The target was dihydrofolate reductase from Bacteroidota.

Target sequence: MIISMIVARAINNAIGKDNDMIWHLPDDLKYFKDKTRNHHILMGRKNFDSLGEKFQPLPNRINIVITRNKEWERDGTIVFHNIEEGIQYAKENKEEELFIIGGGQIYEQGLQFADRLYITEVNAKFPDADAFFPDFDKSNWKEVSSEHHPTDEKHQFDFTYKVYERA

Starting minibinder: QIEGETPEERRARKRRWLRSFWRDVQREHADRGGPSEEEELEYKFIFALKYPVFSLEEIDEIMRAQ

Structure prediction before any mutation:
């Protein structure tokens, strides 16, 4: 099983503020949708605390939620208390590629297990962000794909889809 | 983030972003009579995940706007 992380990050590693998206990149949202469809996805519940009761599991995916709250439950999700349990569940279900989708704490904890990184490098800085993607030692990773997208009428920032694999 | 933007202005901007995105999806699928019910539900819940400022009712409203 391949363990993948998928994220869009700014130059300063920013990924969000107040559990909210800090840019509008419609093509990246479609990229996220298409990459994760029909796979197990793994996410932290802490990013959903600000969502309250409104979180809905993404359709056509097996939704794994990691939380320290042993009493937290949500219909249509599978709940574990650490990332390793979620990874093991996906392996037992014969998943080919598991996607860790965030947030910042889950990315930080998940990096040690990851085989592949799908990183959308957004050419912008957001100094007021409060959620970040961890730095990783690129000497342990091989860039296997890079596709640059310029600004257009729908994208105020240029961005690059990069794929890294653990060396 | 836009400097000097109030929370209300930020919310209105994000509403315009989602409305524009959804209209583009509808246009891309126009040859099939629009996105399928399954595709609409998928986008709705992705919007809810990515834009926590909006309720599910507000997302429905944005997606139903003409």
């Amino acid at each position: 099983m391949i363990i993948s992380m998928i994220v869009a990050r700014a130059i300063n590693n920013a990924i969000g503020k107040d559990n909210d998206m800090i840019w509008h990149l419609p093509d990246d949202l479609k990229y996220f949708k298409d990459k994760t469809r029909n796979h197990h996805i793994l996410m932290g519940r802490k990013n959903f605390d600000s969502l309250g009761e409104k979180f809905q599991p993404l359709p056509n995916r097996i939704n794994i939620v990691i939380t320290r709250n042993k009493e937290w439950e949500r219909d249509g999700t599978i709940v574990f208390h650490n990332i390793e349990e979620g990874i093991q569940y996906a392996k037992e279900n014969k998943e080919e590629e598991l996607f860790i989708i965030g947030g910042g704490q889950i990315y930080e904890q998940g990096l040690q297990f990851a085989d592949r990184l799908y990183i959308t490098e957004v050419n912008a800085k957001f100094p007021d962000a409060d959620a970040f993607f961890p730095d990783f030692d690129k000497s342990n990773w091989k860039e296997v794909s890079s596709e640059h997208h310029p600004t257009d009428e729908k994208h105020q920032f240029d961005f690059t889809y990069k794929v890294y694999e653990r060396a | 983030q836009i400097e000097g933007e109030t929370p209300e202005e930020r919310r209105a901007r994000k509403r315009r972003w989602l409305r524009s995105f959804w209209r583009d999806v509808q246009r891309e699928h126009a040859d099939r009579g629009g996105p399928s019910e399954e595709e609409e539900l998928e986008y709705k819940f992705i919007f809810a995940l990515k834009y926590p400022v909006f309720s599910l009712e507000e997302i429905d409203e944005i997606m139903r706007a003409q």

All structures and binding changes here were computed, and none was measured in the lab.

The first trial made the substitution Y51F in the starting binder, the initial template, whose loop residue Tyr51 rested against the target's Met21 and hydrogen-bonded to its His24. When it came to predicted binding, Y51F left things where they were. Phe51 kept the Met21 contact without the hydrogen bond, suggesting that the hydroxyl was dispensable here. The template stayed unchanged.

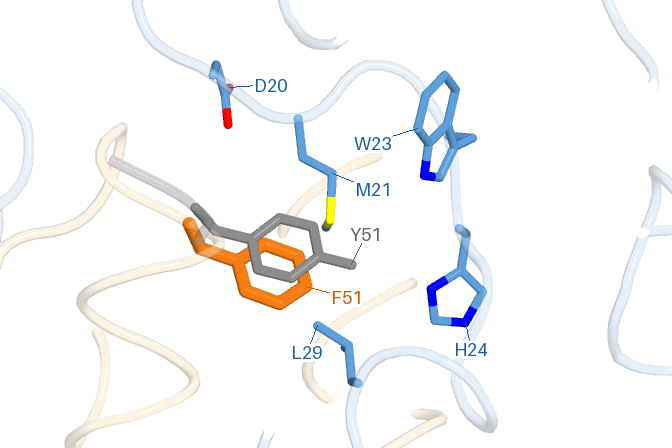
Y51F near target Met21 and His24, with the old side chain gray, the new one orange and target residues blue. Each close-up shows one of several predicted models, with close polar atoms joined by dashes; the discussion ignores those that don't recur across predictions.

Next came Y43F in the binder's second helix, where Tyr43 lay against target Lys33. The computed binding call was no change. Phe43 met the same lysine, so the ring probably supplied that contact.

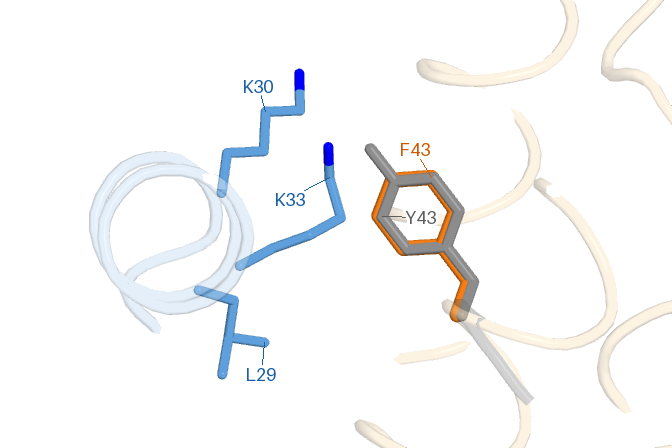
Y43F beside target Leu29, Lys30 and Lys33.

E28N and P52R were tried together. Binder Glu28 formed a salt bridge from the first helix to target Lys30, while the loop's Pro52 touched target Asn19, Asp20 and Leu51. Our calculations indicated that the pair was neutral toward complex formation. Asn28 made no lasting contact, but Arg52 hydrogen-bonded to target Asn19, Asp20 and Asn47. A loss and a gain may have cancelled, or neither may have mattered much.

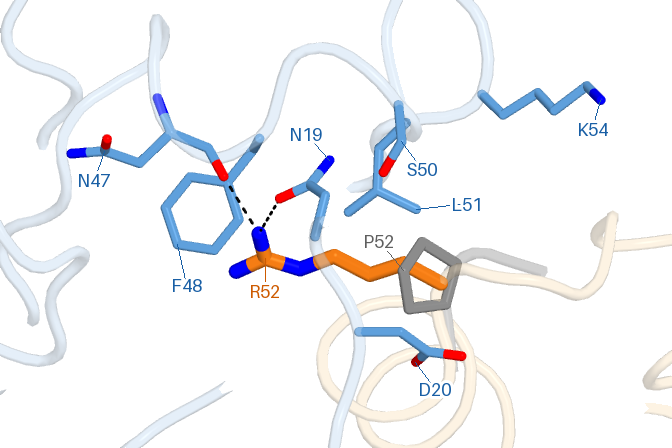
P52R among target Asn19, Asp20, Asn47 and Leu51.

K50H changed the end of the second helix, where Lys50 leaned on target Met21 and Phe32. The variant showed unchanged predicted binding. His50 kept both neighbors and also reached target Leu29, but its fairly polar ring may have suited this greasy patch no better than lysine did.

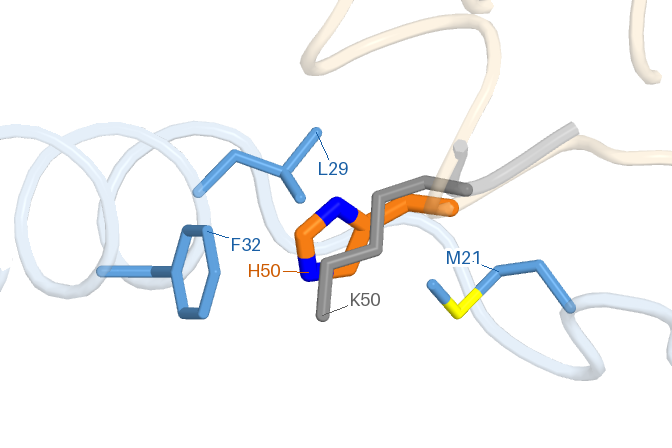
K50H facing target Met21, Leu29 and Phe32.

Y51A removed the binder ring that sat on target Met21, along with the hydroxyl bonded to target His24. With this substitution, modelled binding got worse. Ala51 only grazed target Asp20, and binder Lys50 also lost hold of Met21. Since phenylalanine had been tolerated, the missing ring was the likely cause.

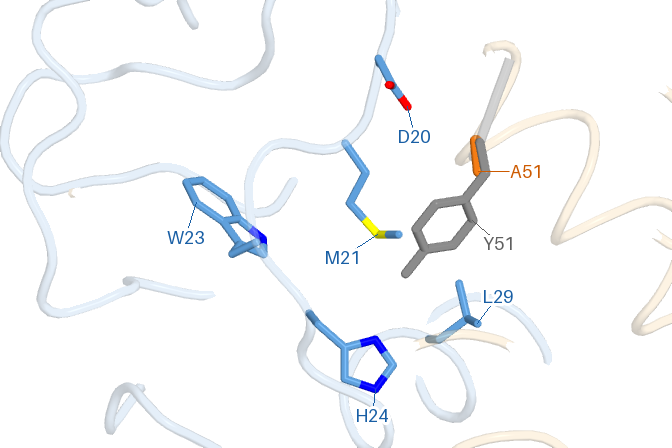
Y51A near target Asp20, Met21 and His24.

Q1D was paired with L56F. The binder's Gln1 only brushed target Ile22 and Phe126, while Leu56, in its third helix, contacted target Lys54. The predicted binding call was a loss. Asp1 skimmed target Lys17, Phe56 scarcely met target Leu51 and Lys54, and binder Phe47, Leu49 and Pro52 each lost some packing. The larger ring may have shifted the fit, though neither substitution was tested alone.

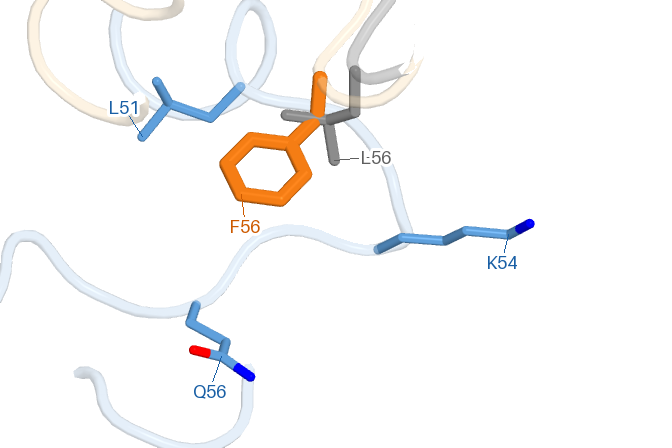
L56F near target Leu51, Lys54 and Gln56.

E3P altered the binder's opening loop, where Glu3 had no consistent partner on the target. The calculations found it neutral toward complex formation. Pro3 had no partner either, as might be expected away from the interface.

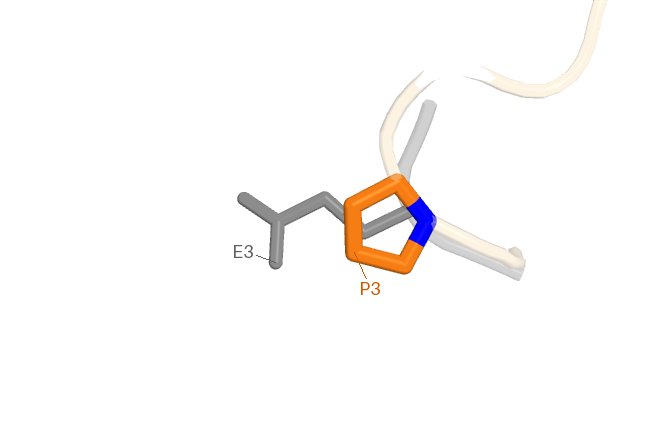
E3P, with no target residue close enough to be drawn.

Another trial combined E42Q with Y51F. Glu42, in the second helix, formed salt bridges with target Arg37 and Arg61 and touched target Lys33 and Pro59; Tyr51 engaged target Met21 and His24. The variant showed poorer predicted binding. Gln42 kept Lys33 and hydrogen-bonded to Arg61, but its salt bridges were gone, while Phe51 retained Met21. Because Y51F alone had been neutral on this same template, the likely cause was removing a negative charge from between the arginines.

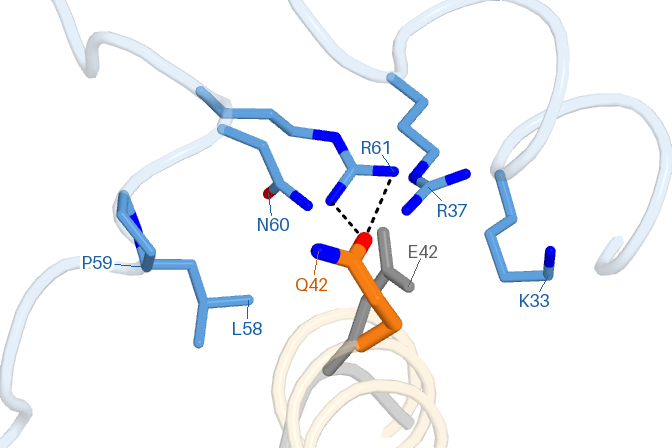
E42Q beside target Lys33, Arg37 and Arg61.

D24W replaced a first-helix aspartate that formed a salt bridge with target Lys154. When it came to this substitution, computed binding weakened. Trp24 spread over target Pro26, Asp27, Lys30 and Lys154, yet the salt bridge disappeared and binder Phe21 and Glu28 both lost Lys30. The bulky ring apparently disrupted more useful interactions than it supplied.

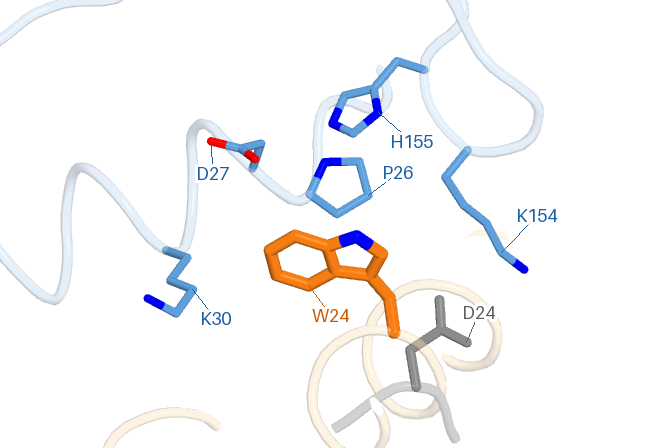
D24W among target Pro26, Asp27, Lys30 and Lys154.

K50F, still made on the starting design, replaced the lysine lying against target Met21 and Phe32. The modelled binding call was a gain, and this variant became the template. Phe50 contacted target Met21, Leu29 and Phe32. Histidine had reached the same residues without benefit, so the advantage probably came from placing a fully nonpolar ring there, which costs less to strip of water than a charged or polar group.

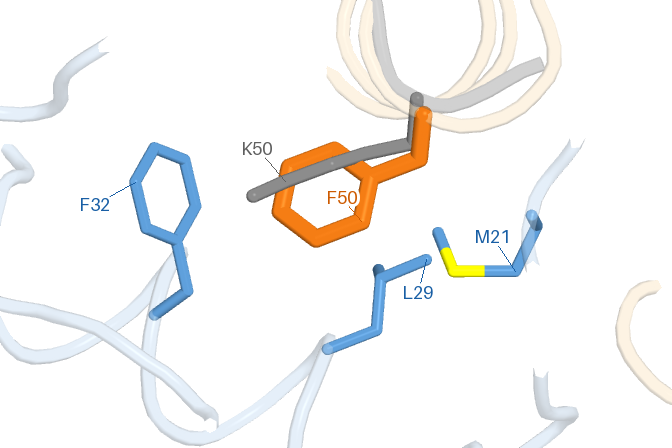
K50F facing target Met21, Leu29 and Phe32.

E28Q and Y51Q followed, changing the glutamate paired with target Lys30 and the tyrosine held against target Met21 and His24. Our calculations indicated that they disfavored complex formation. Gln28 only grazed Lys30, and Gln51 hardly reached target Asp20. The result resembled Y51A and fitted a need for a ring at binder position 51, although the lost salt bridge could have contributed.

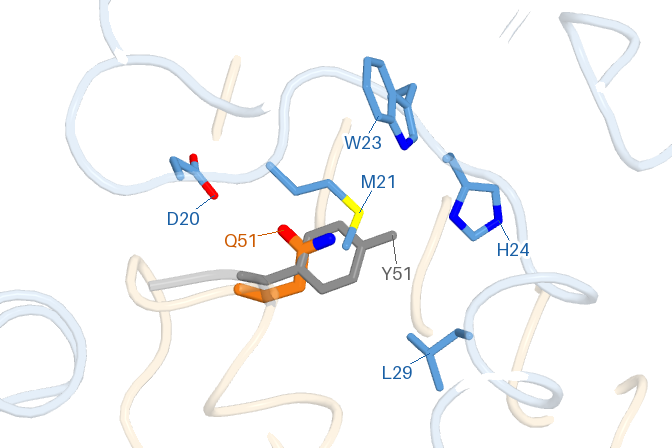
Y51Q near target Asp20, Met21 and His24.

W17L and F45V made two aromatic side chains smaller. Trp17, in the first helix, rested on target His24, and Phe45, in the second, on target Gln56 and Pro59. The variant showed better predicted binding, so both substitutions joined K50F in the template. Leu17 kept His24, Val45 settled against target Leu58 and Pro59, and binder Leu56 picked up target Phe55. Less bulk may have let the helices seat better, but the credit could not be divided.

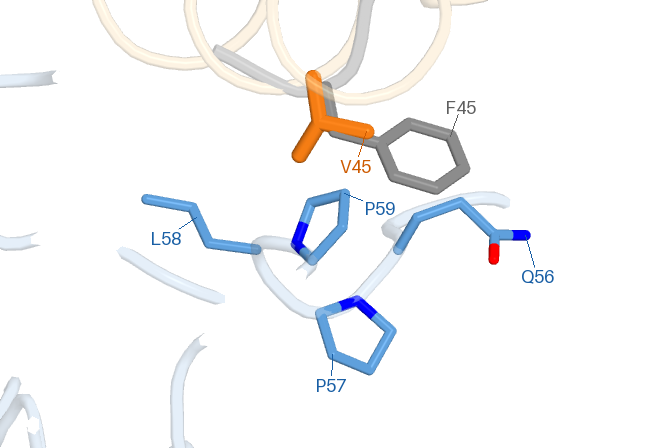
F45V beside target Gln56, Leu58 and Pro59.

L17W then restored the tryptophan, together with F47Y. Binder Leu17 had touched target His24, and second-helix Phe47 had touched target Leu29. For this pair, predicted binding got worse. Trp17 contacted target Trp23 and His24, while Tyr47 kept Leu29 and hydrogen-bonded to His24. Binder Phe21 and Tyr51 lost their own interactions with that histidine, suggesting crowding by either or both newcomers.

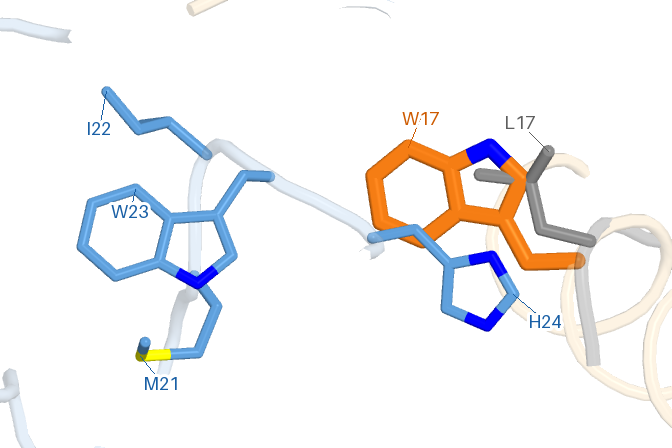
L17W near target Trp23 and His24.

L56I reshaped the third-helix leucine that now lay against target Leu51 and Phe55. The computed binding call was no change. Ile56 met target Gln56 instead, apparently an even trade, and the template kept leucine.

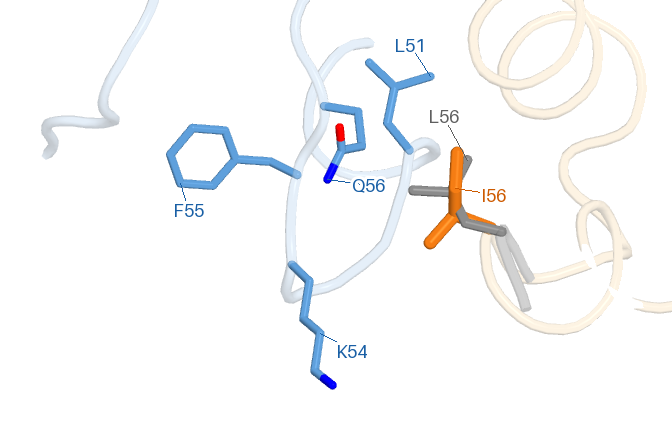
L56I among target Leu51, Phe55 and Gln56.

V53I enlarged a binder loop residue that scarcely reached target Asn19. The calculations rated it neutral toward complex formation. Ile53 rested against target Asp20, but a nonpolar contact with a charged residue probably offered little.

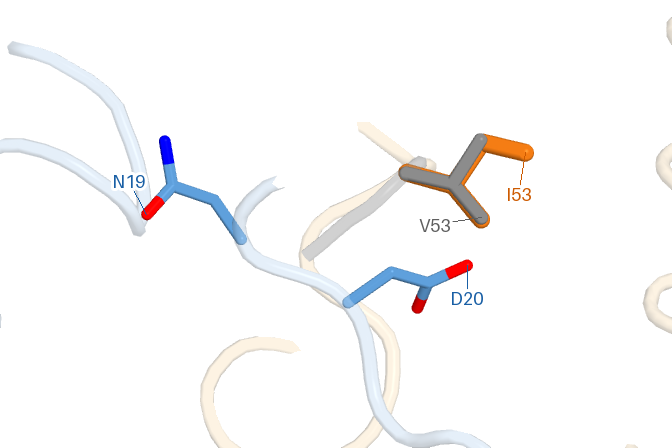
V53I beside target Asn19 and Asp20.

L18F changed a first-helix leucine in glancing contact with target His24. The variant showed poorer modelled binding. Phe18 still only brushed the histidine, while binder Phe21 lost its contact there. The added ring may have disturbed its neighbor without contributing packing of its own.

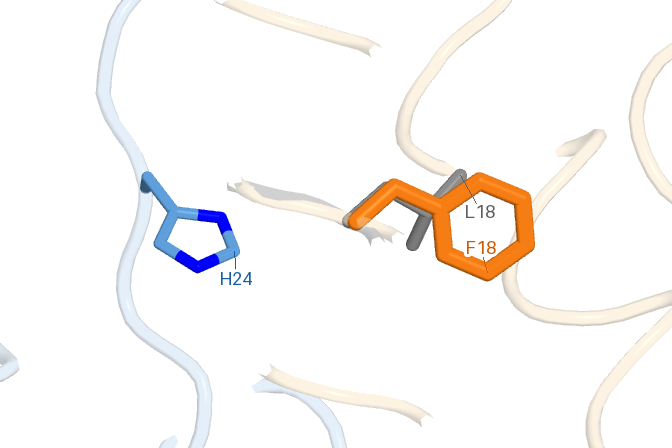
L18F near target His24.

A48V was combined with Y51F. Ala48, in the second helix, sat against target Leu51, and Tyr51 still engaged target Met21 and His24. When it came to this pair, predicted binding declined. Val48 nearly lost Leu51, and Phe51 lay on His24 instead of Met21. Y51F had been neutral alone, which cast suspicion on the branched valine, but that test had used an earlier template.

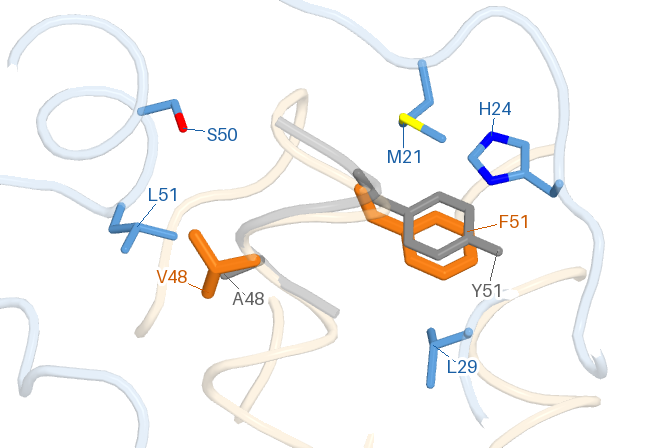
A48V and Y51F near target Met21, His24 and Leu51.

V25I lengthened a first-helix side chain that only skimmed target Lys30. The predicted binding call was no change. Ile25 made the same marginal contact, so the extra carbon seemed to add nothing at the interface.

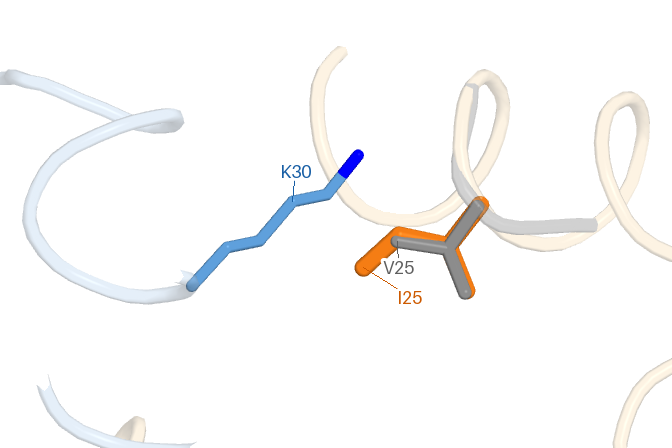
V25I near target Lys30.

The best design overall carried W17L, F45V and K50F. It was predicted to bind far better than the start, with a confidently modelled interface.

Final sequence: QIEGETPEERRARKRRLLRSFWRDVQREHADRGGPSEEEELEYKVIFALFYPVFSLEEIDEIMRAQ

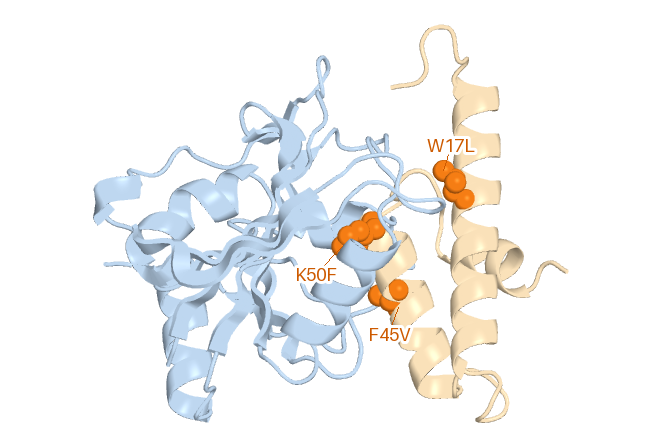
The final complex, with the target pale blue, the binder pale orange and the W17L, F45V and K50F side chains as orange spheres.

The predictions favored a binder that covered the target's Leu29, Phe32 and Leu58 with nonpolar side chains. Binder Ile46, Phe47, Leu49 and Phe50 formed that core, flanked by Phe21 and Tyr43, and the clearest single gain came from phenylalanine in place of lysine at position 50. Binder position 51 did best with an aromatic ring against target Met21, and the smaller Leu17 and Val45 were favored as a pair.

Around that core, the predictions favored acidic binder residues facing basic target ones, especially Glu42 at target Arg37 and Arg61, and probably Asp24 at target Lys154. The evidence for Glu28 at target Lys30 was less clear. They argued against removing the ring at binder position 51, neutralizing Glu42, or adding large aromatics at 18 and 24. Extra bulk at 47, 48 and 56 was also suspect, though tested only alongside other substitutions.